Biochemist: The target is a bacterial glutaredoxin arsenate reductase: MEKIYNVLVLCTGNSARSILGEVLFNHLGNGKFRAFSAGSNPTGKVNPMAIELLSEMGFSVSGLRSKSWDEFSQPDAPEFDFVFTVCDNAAGEVCPVWPGHPVTAHWGIPDPAHVEPEEARRDAFRKAYSQLARRIQLFMALPIEKIDKLTLKHQLSEIGRIED

The starting nanobody, numbered sequentially along its chain, is: QVQLQESGGGLVQPGGSLRLSCAASGRISGNYVTSWFRQAPGKEREFVAVALWEIGKTFYADSVQGRFTVSRDDAKNTVYLQMNSLKPEDTAVYYCAITEPLPDLRLKDYWGQGTQVTVSS

Structure prediction before any mutation:
Amino acid sequence: MEKIYNVLVLCTGNSARSILGEVLFNHLGNGKFRAFSAGSNPTGKVNPMAIELLSEMGFSVSGLRSKSWDEFSQPDAPEFDFVFTVCDNAAGEVCPVWPGHPVTAHWGIPDPAHVEPEEARRDAFRKAYSQLARRIQLFMALPIEKIDKLTLKHQLSEIGRIED
Amino acid sequence: QVQLQESGGGLVQPGGSLRLSCAASGRISGNYVTSWFRQAPGKEREFVAVALWEIGKTFYADSVQGRFTVSRDDAKNTVYLQMNSLKPEDTAVYYCAITEPLPDLRLKDYWGQGTQVTVSS
């Protein structure tokens, strides 16, 4: 019997980095993971360059939303096995208590959304995508079902320190 | 494509050492991840070690921490498990696994056939 792991990717606005993380986790998880994203102060709109990039890479973008982490405090919300913060502001924020007592890790990535000019912003989005993809690939390569939660938290912390 | 073959197992006395090799039959692209597992008779396969070569980190199961070391020789497409201070509890079939990241972001797993390690007086 194989467990499906629930993953939550957090960023303040839930418009760029956490959206990329949600899509990448779902793709790379190959049916083993089910990923969601949310924000502490959502913008309400997925960043157009995140949509552009994901579309260029061949991902479906239908159903992606900028949404509050309050949606995941509801009684019918998934019990999370893992929670990742992908922007520095989210790491310092007071979070709700997440069902499932997840393993948490900080995977901070530079904010691509306000880089100028537009060409540099596209490059920043590609870099954010690549950093997330790399970290997620390394995580997916771990035998997580055979590693205790404390050890796994340390391993995920080390993965989060990867620099481009 | 790539096939893995373990070697270096055998019979050793408690306190002894063995070095297992895991040779790949072809090039493994990118910065792959190496894992070692073991399975004793009648037991489930258990984690021994994982090496994240890209970040230079290796993690070990508590039962082998400080006694086992993973290394590699890229020129020979070979990964090693150095096992020191062996105990009867280390008796098992040892398997290497390599996880290769692919350009389309998929992961491809390769497994060896296993090599027997027996620690006995």

Structural biologist: Every structure and outcome here is a computational prediction, not a measurement.

Biochemist: What does R106Q do in the nanobody's CDR3?

Structural biologist: It comes out level with the starting design in the prediction. Arginine and glutamine both only graze the target's Q137, so the charge seems dispensable. The binder's L105 trades target A133 and a backbone hydrogen bond to Q137 for contact with H27. The start remains our template, the best design so far.

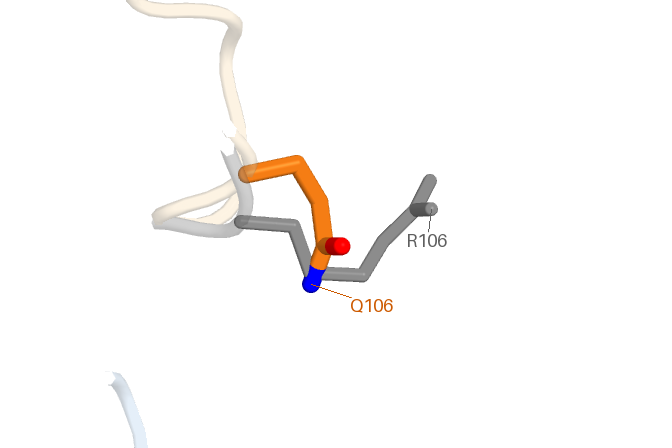
R106Q, with the old side chain gray and the new one orange; target residues are blue in close-ups, but none is near enough here. These views use one predicted model apiece and draw its polar contacts as dashes; a bond that most other predictions lack is treated as absent in the text.

Biochemist: And I55A, in CDR2?

Structural biologist: That variant falls behind in the prediction. Isoleucine rests against the target's E158 and I162, and alanine may be too short to cover them. The variant cannot be placed reliably, though, so this explanation is tentative.

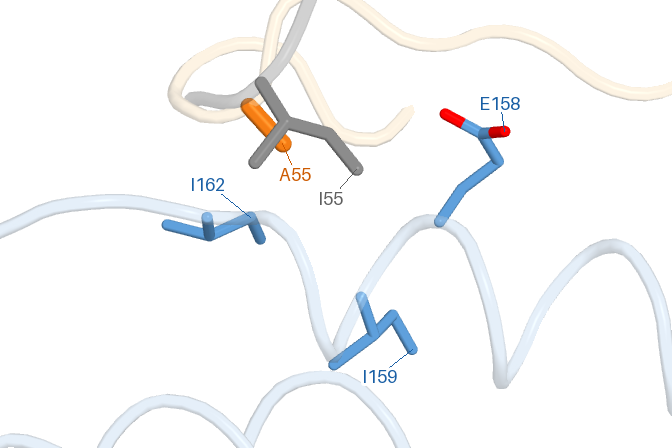
I55A with target E158, I159 and I162.

Biochemist: How does T99V fare in CDR3?

Structural biologist: It comes out far ahead and becomes the template. Both side chains touch the target's A141, so the contacts alone don't explain the gain. Valine keeps threonine's shape but replaces its hydroxyl with a methyl, which probably suits the nonpolar alanine better.

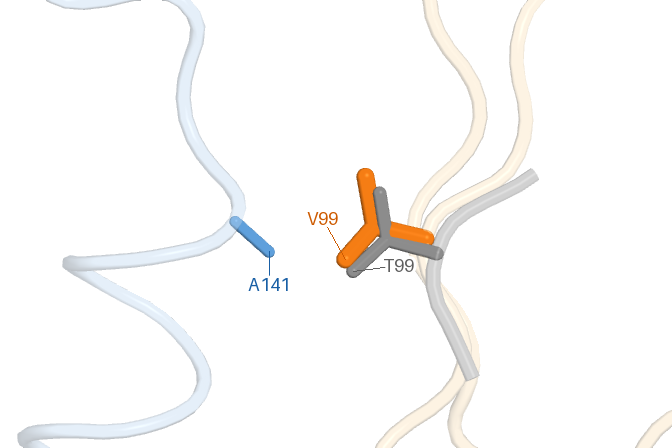
T99V with target A141.

Biochemist: With V99 in place, what about L52V in CDR2?

Structural biologist: The prediction is about even, and the template keeps leucine. Valine leaves the target's L142 and I159 for L138, while binder L105 slips off target Y129 and A133. One hydrophobic contact may be standing in for others.

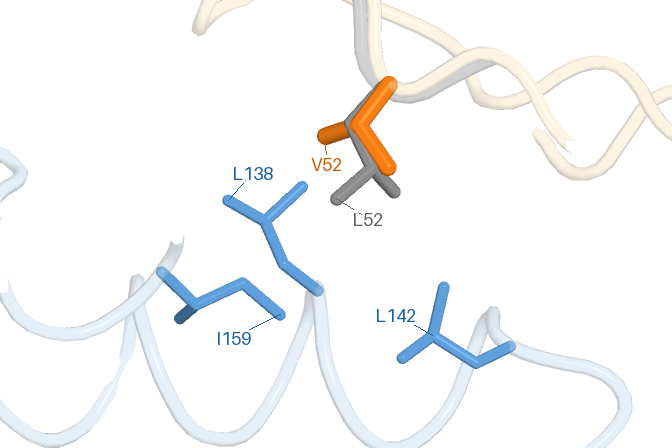
L52V with target L138, L142 and I159.

Biochemist: What happens with S35F, in CDR1?

Structural biologist: It lands far behind the template. Serine only brushes the target's P143, whereas phenylalanine presses against A141, L142 and P143. Binder L107 gains target A141, but binder V50 and L52 both lose L142, and framework F47 loses K146. The ring seems to wedge its neighbours away from the target.

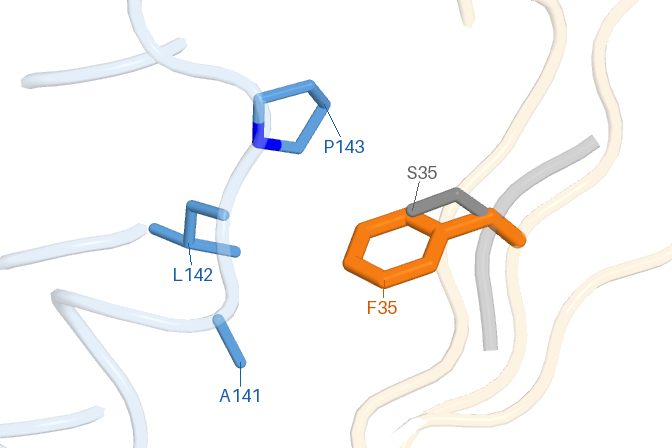
S35F with target A141, L142 and P143.

Biochemist: And L107I, in CDR3?

Structural biologist: The prediction puts it behind. Leucine touches both Q137 and M140 on a target helix, while isoleucine keeps only M140. Branching closer to the backbone may cost it the reach to Q137.

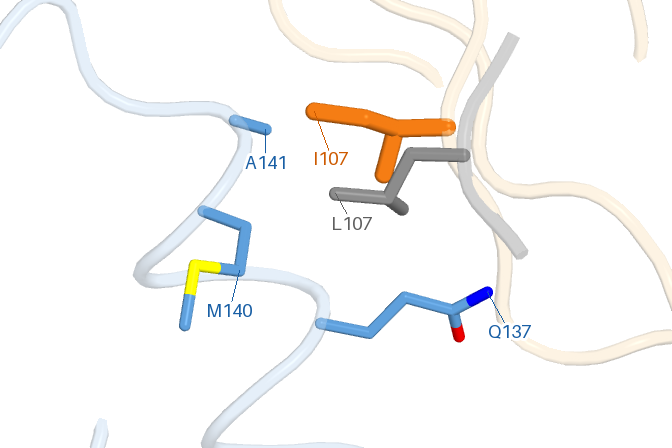
L107I with target Q137, M140 and A141.

Biochemist: How about L105R in the same loop?

Structural biologist: It finishes level, so leucine stays. Arginine gives up the target's L28 and Y129 but keeps A133 and the backbone hydrogen bond to Q137. Binder P101 and L107 also gain contact with target Q137 and A141, respectively. Arginine's long aliphatic stem may partly substitute for leucine.

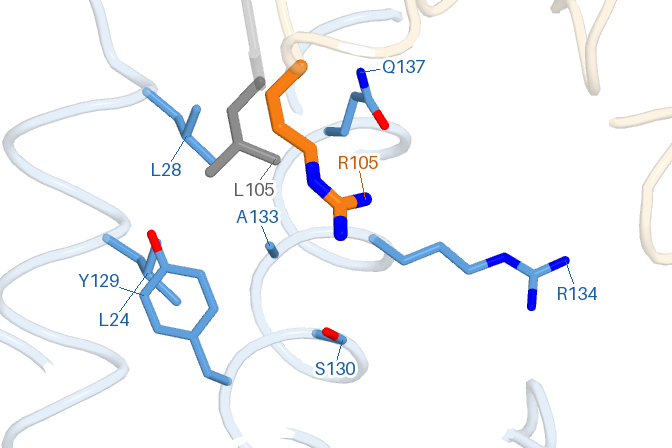
L105R with target residues including L28, Y129, A133 and Q137.

Biochemist: And L105I?

Structural biologist: This one comes out behind. Isoleucine keeps the target's L28 and meets H27 and Q137, but loses Y129, A133 and the backbone hydrogen bond. Since arginine is tolerated, shape may matter more here than hydrophobicity, with a branch beside the backbone sitting awkwardly.

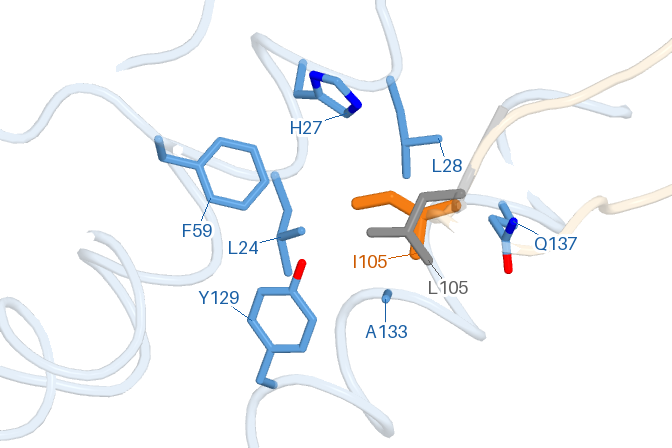
L105I with target residues including H27, L28, Y129, A133 and Q137.

Biochemist: Back in CDR2, what does I55D do?

Structural biologist: It drops far behind in the prediction. Aspartate hardly reaches the target's E158 and I162, where isoleucine sits snugly. Binder L52 also loses target I159, and binder E54 no longer lies against R134. A negative charge beside E158 and a hydrophobic surface probably brings both repulsion and a desolvation cost.

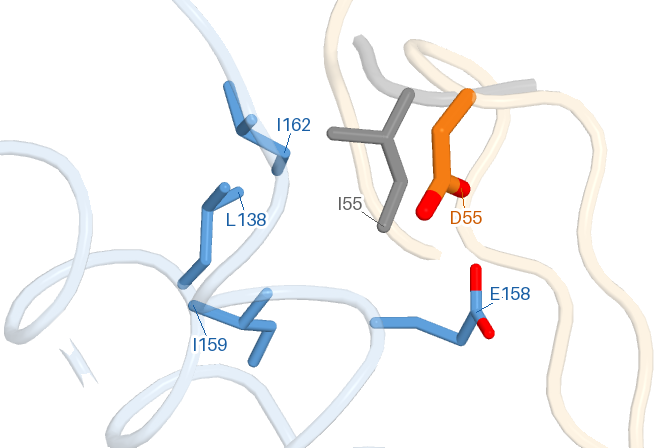
I55D with target L138, E158, I159 and I162.

Biochemist: And I55V?

Structural biologist: Variant and template come out about even, and isoleucine stays. Valine retains the target's I162 but lets go of E158, while binder F47 loses target P143. Covering I162 may be enough at this position.

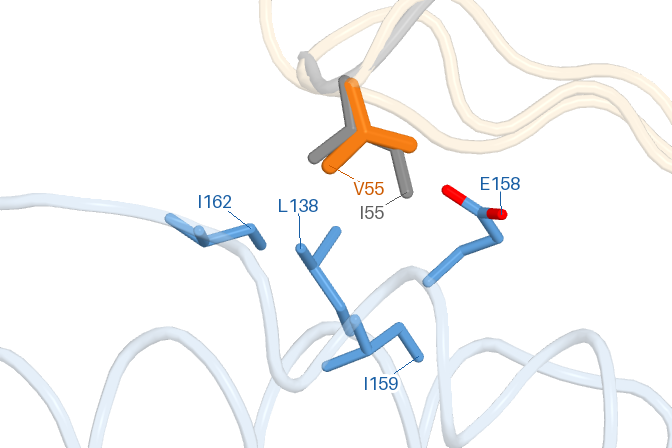
I55V with target L138, E158, I159 and I162.

Biochemist: What about F59L, also in CDR2?

Structural biologist: It comes out behind. The phenylalanine ring lies along H154, Q155 and E158 on a target helix. Leucine keeps only Q155 of these and shifts toward I147 and T151. A broad, flat ring apparently covers that helix face better.

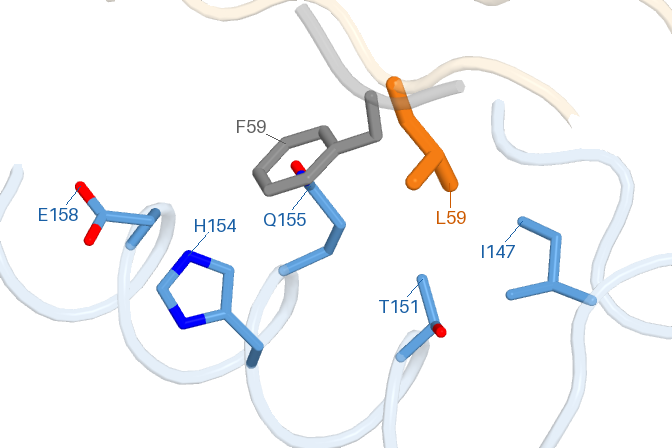
F59L with target I147, T151, H154, Q155 and E158.

Biochemist: How does E54V do in that loop?

Structural biologist: The prediction shows no real change, so glutamate remains. Its salt bridge to the target's R134 gives way to valine's hydrophobic contact with L138, and binder L105 loses target Y129. The salt bridge appears replaceable, perhaps because the new contact compensates.

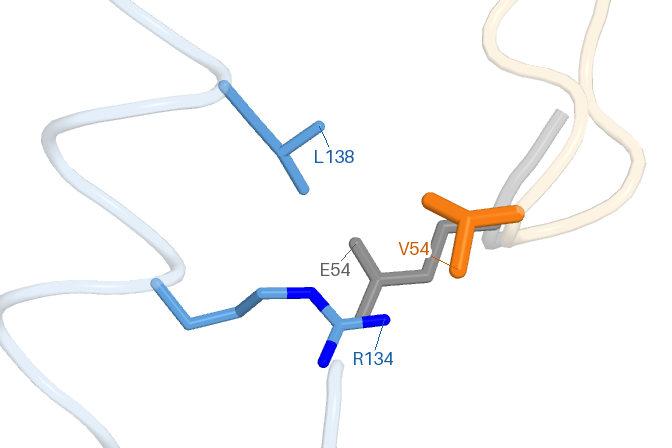
E54V with target R134 and L138.

Biochemist: And I55R?

Structural biologist: It comes out level and is not carried forward. Arginine still touches the target's I162, and adds a salt bridge to E158 and a hydrogen bond to its backbone. Other contacts reshuffle, with binder V50 and L52 both losing target L142, which may offset the polar gains. Like valine, it suggests that reaching I162 is what counts.

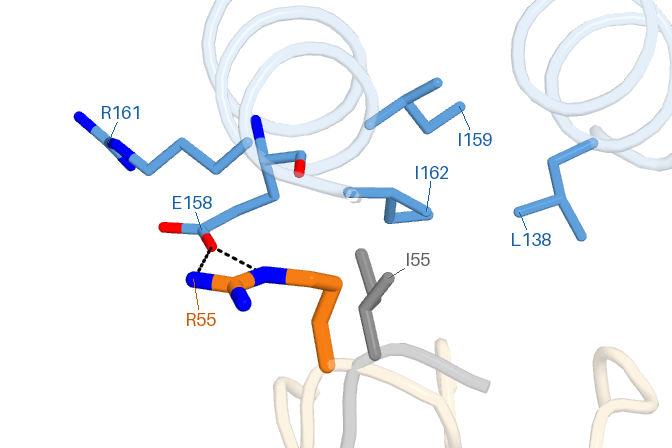
I55R with target residues including E158, R161 and I162.

Biochemist: What does L107M do in CDR3?

Structural biologist: It is neither ahead nor behind, and leucine stays. Methionine keeps the target's Q137 and M140 and adds A141, consistent with a need for reach here. Binder L105 gains target H27 but loses Y129, A133 and its hydrogen bond to Q137, so that bond seems not to be essential.

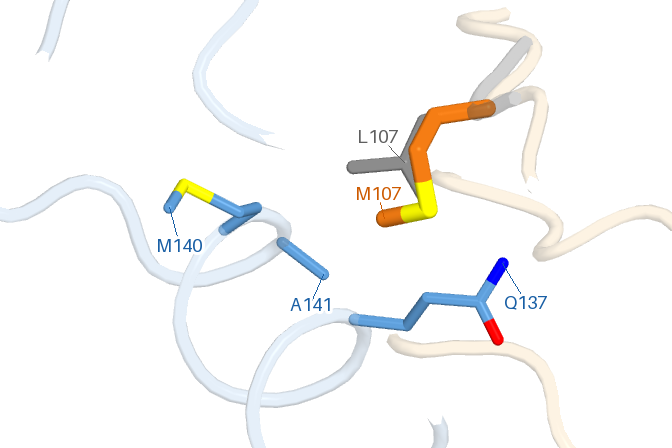
L107M with target Q137, M140 and A141.

Biochemist: And V50F, in CDR2?

Structural biologist: The prediction places it far behind. Valine touches the target's L142, while phenylalanine also reaches P143, I147 and Q155. The added contacts don't explain the drop, though the ring may be too bulky for the space.

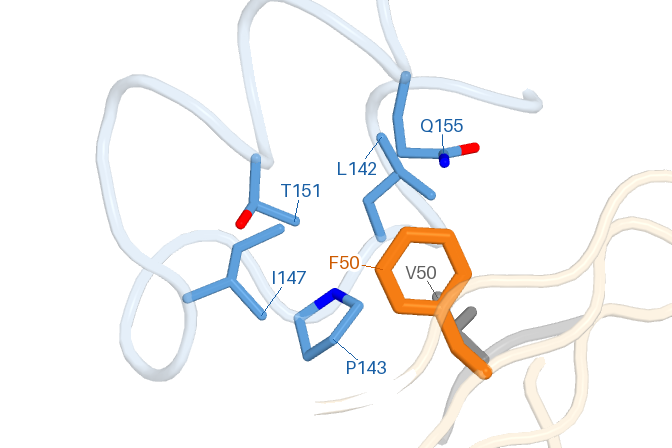
V50F with target L142, P143, I147, T151 and Q155.

Biochemist: What about P101L, in CDR3?

Structural biologist: It comes out ahead and becomes the template. In the preceding template, proline only skims the target's Q137, whereas leucine settles against Q137 and L138. The backbones of binder L102 and R106 gain hydrogen bonds to Q137, although binder L105 loses target Y129. Leucine adds hydrophobic surface, and removing proline may free the loop to fit around Q137.

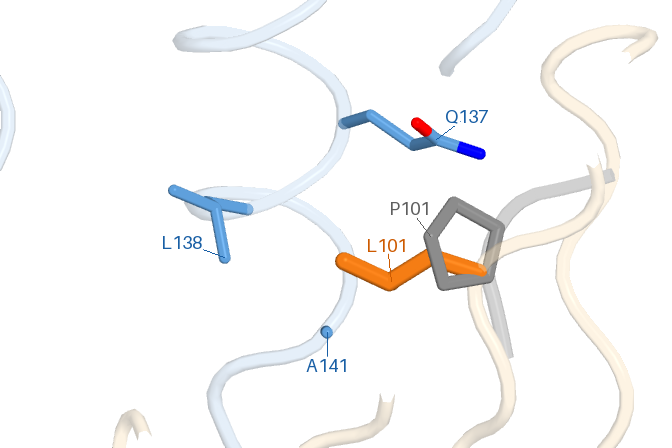
P101L with target Q137, L138 and A141.

Biochemist: Which design is best overall?

Structural biologist: The one carrying T99V and P101L, which comes out far ahead of the start and has a confidently predicted interface: QVQLQESGGGLVQPGGSLRLSCAASGRISGNYVTSWFRQAPGKEREFVAVALWEIGKTFYADSVQGRFTVSRDDAKNTVYLQMNSLKPEDTAVYYCAIVELLPDLRLKDYWGQGTQVTVSS

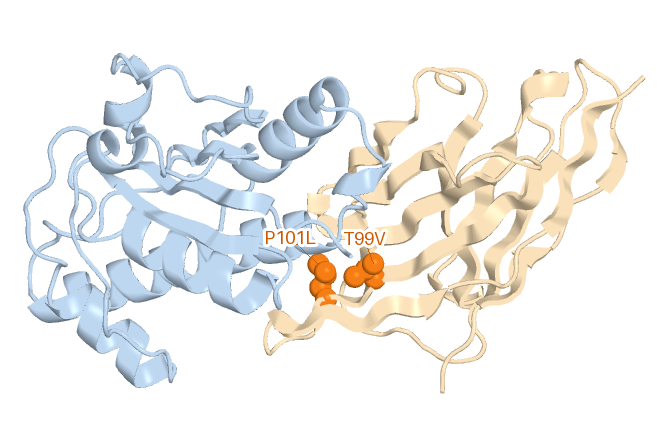
The final complex, with the target pale blue, the binder pale orange and the side chains that differ from the start as orange spheres.

Biochemist: So what does this target want from a binder?

Structural biologist: The predictions favor closely fitted hydrophobic side chains over the target's stretch from Q137 to I147. In CDR3, that means valine at 99 against target A141, and leucine at 101 against Q137 and L138, with the loop's backbone hydrogen bonding to Q137. Position 105 accepts leucine or arginine, and 107 leucine or methionine.

In CDR2, they favor an aromatic ring at 59 along the target's H154 to E158, and a side chain at 55 that reaches I162, whether isoleucine, valine or arginine. Binder V50 and L52 cover target L142, though 52 also tolerates valine, and neither E54 nor R106 appears to need its charge. Framework F37, R45 and F47 meet the target around P143 to I147, and binder K57 pairs with target E158, but no variant tests those positions.

The predictions disfavor phenylalanine at 35 or 50, isoleucine at 105 or 107, leucine at 59, and alanine or especially aspartate at 55. Extra contacts seem to help only when the side chain fits the available space.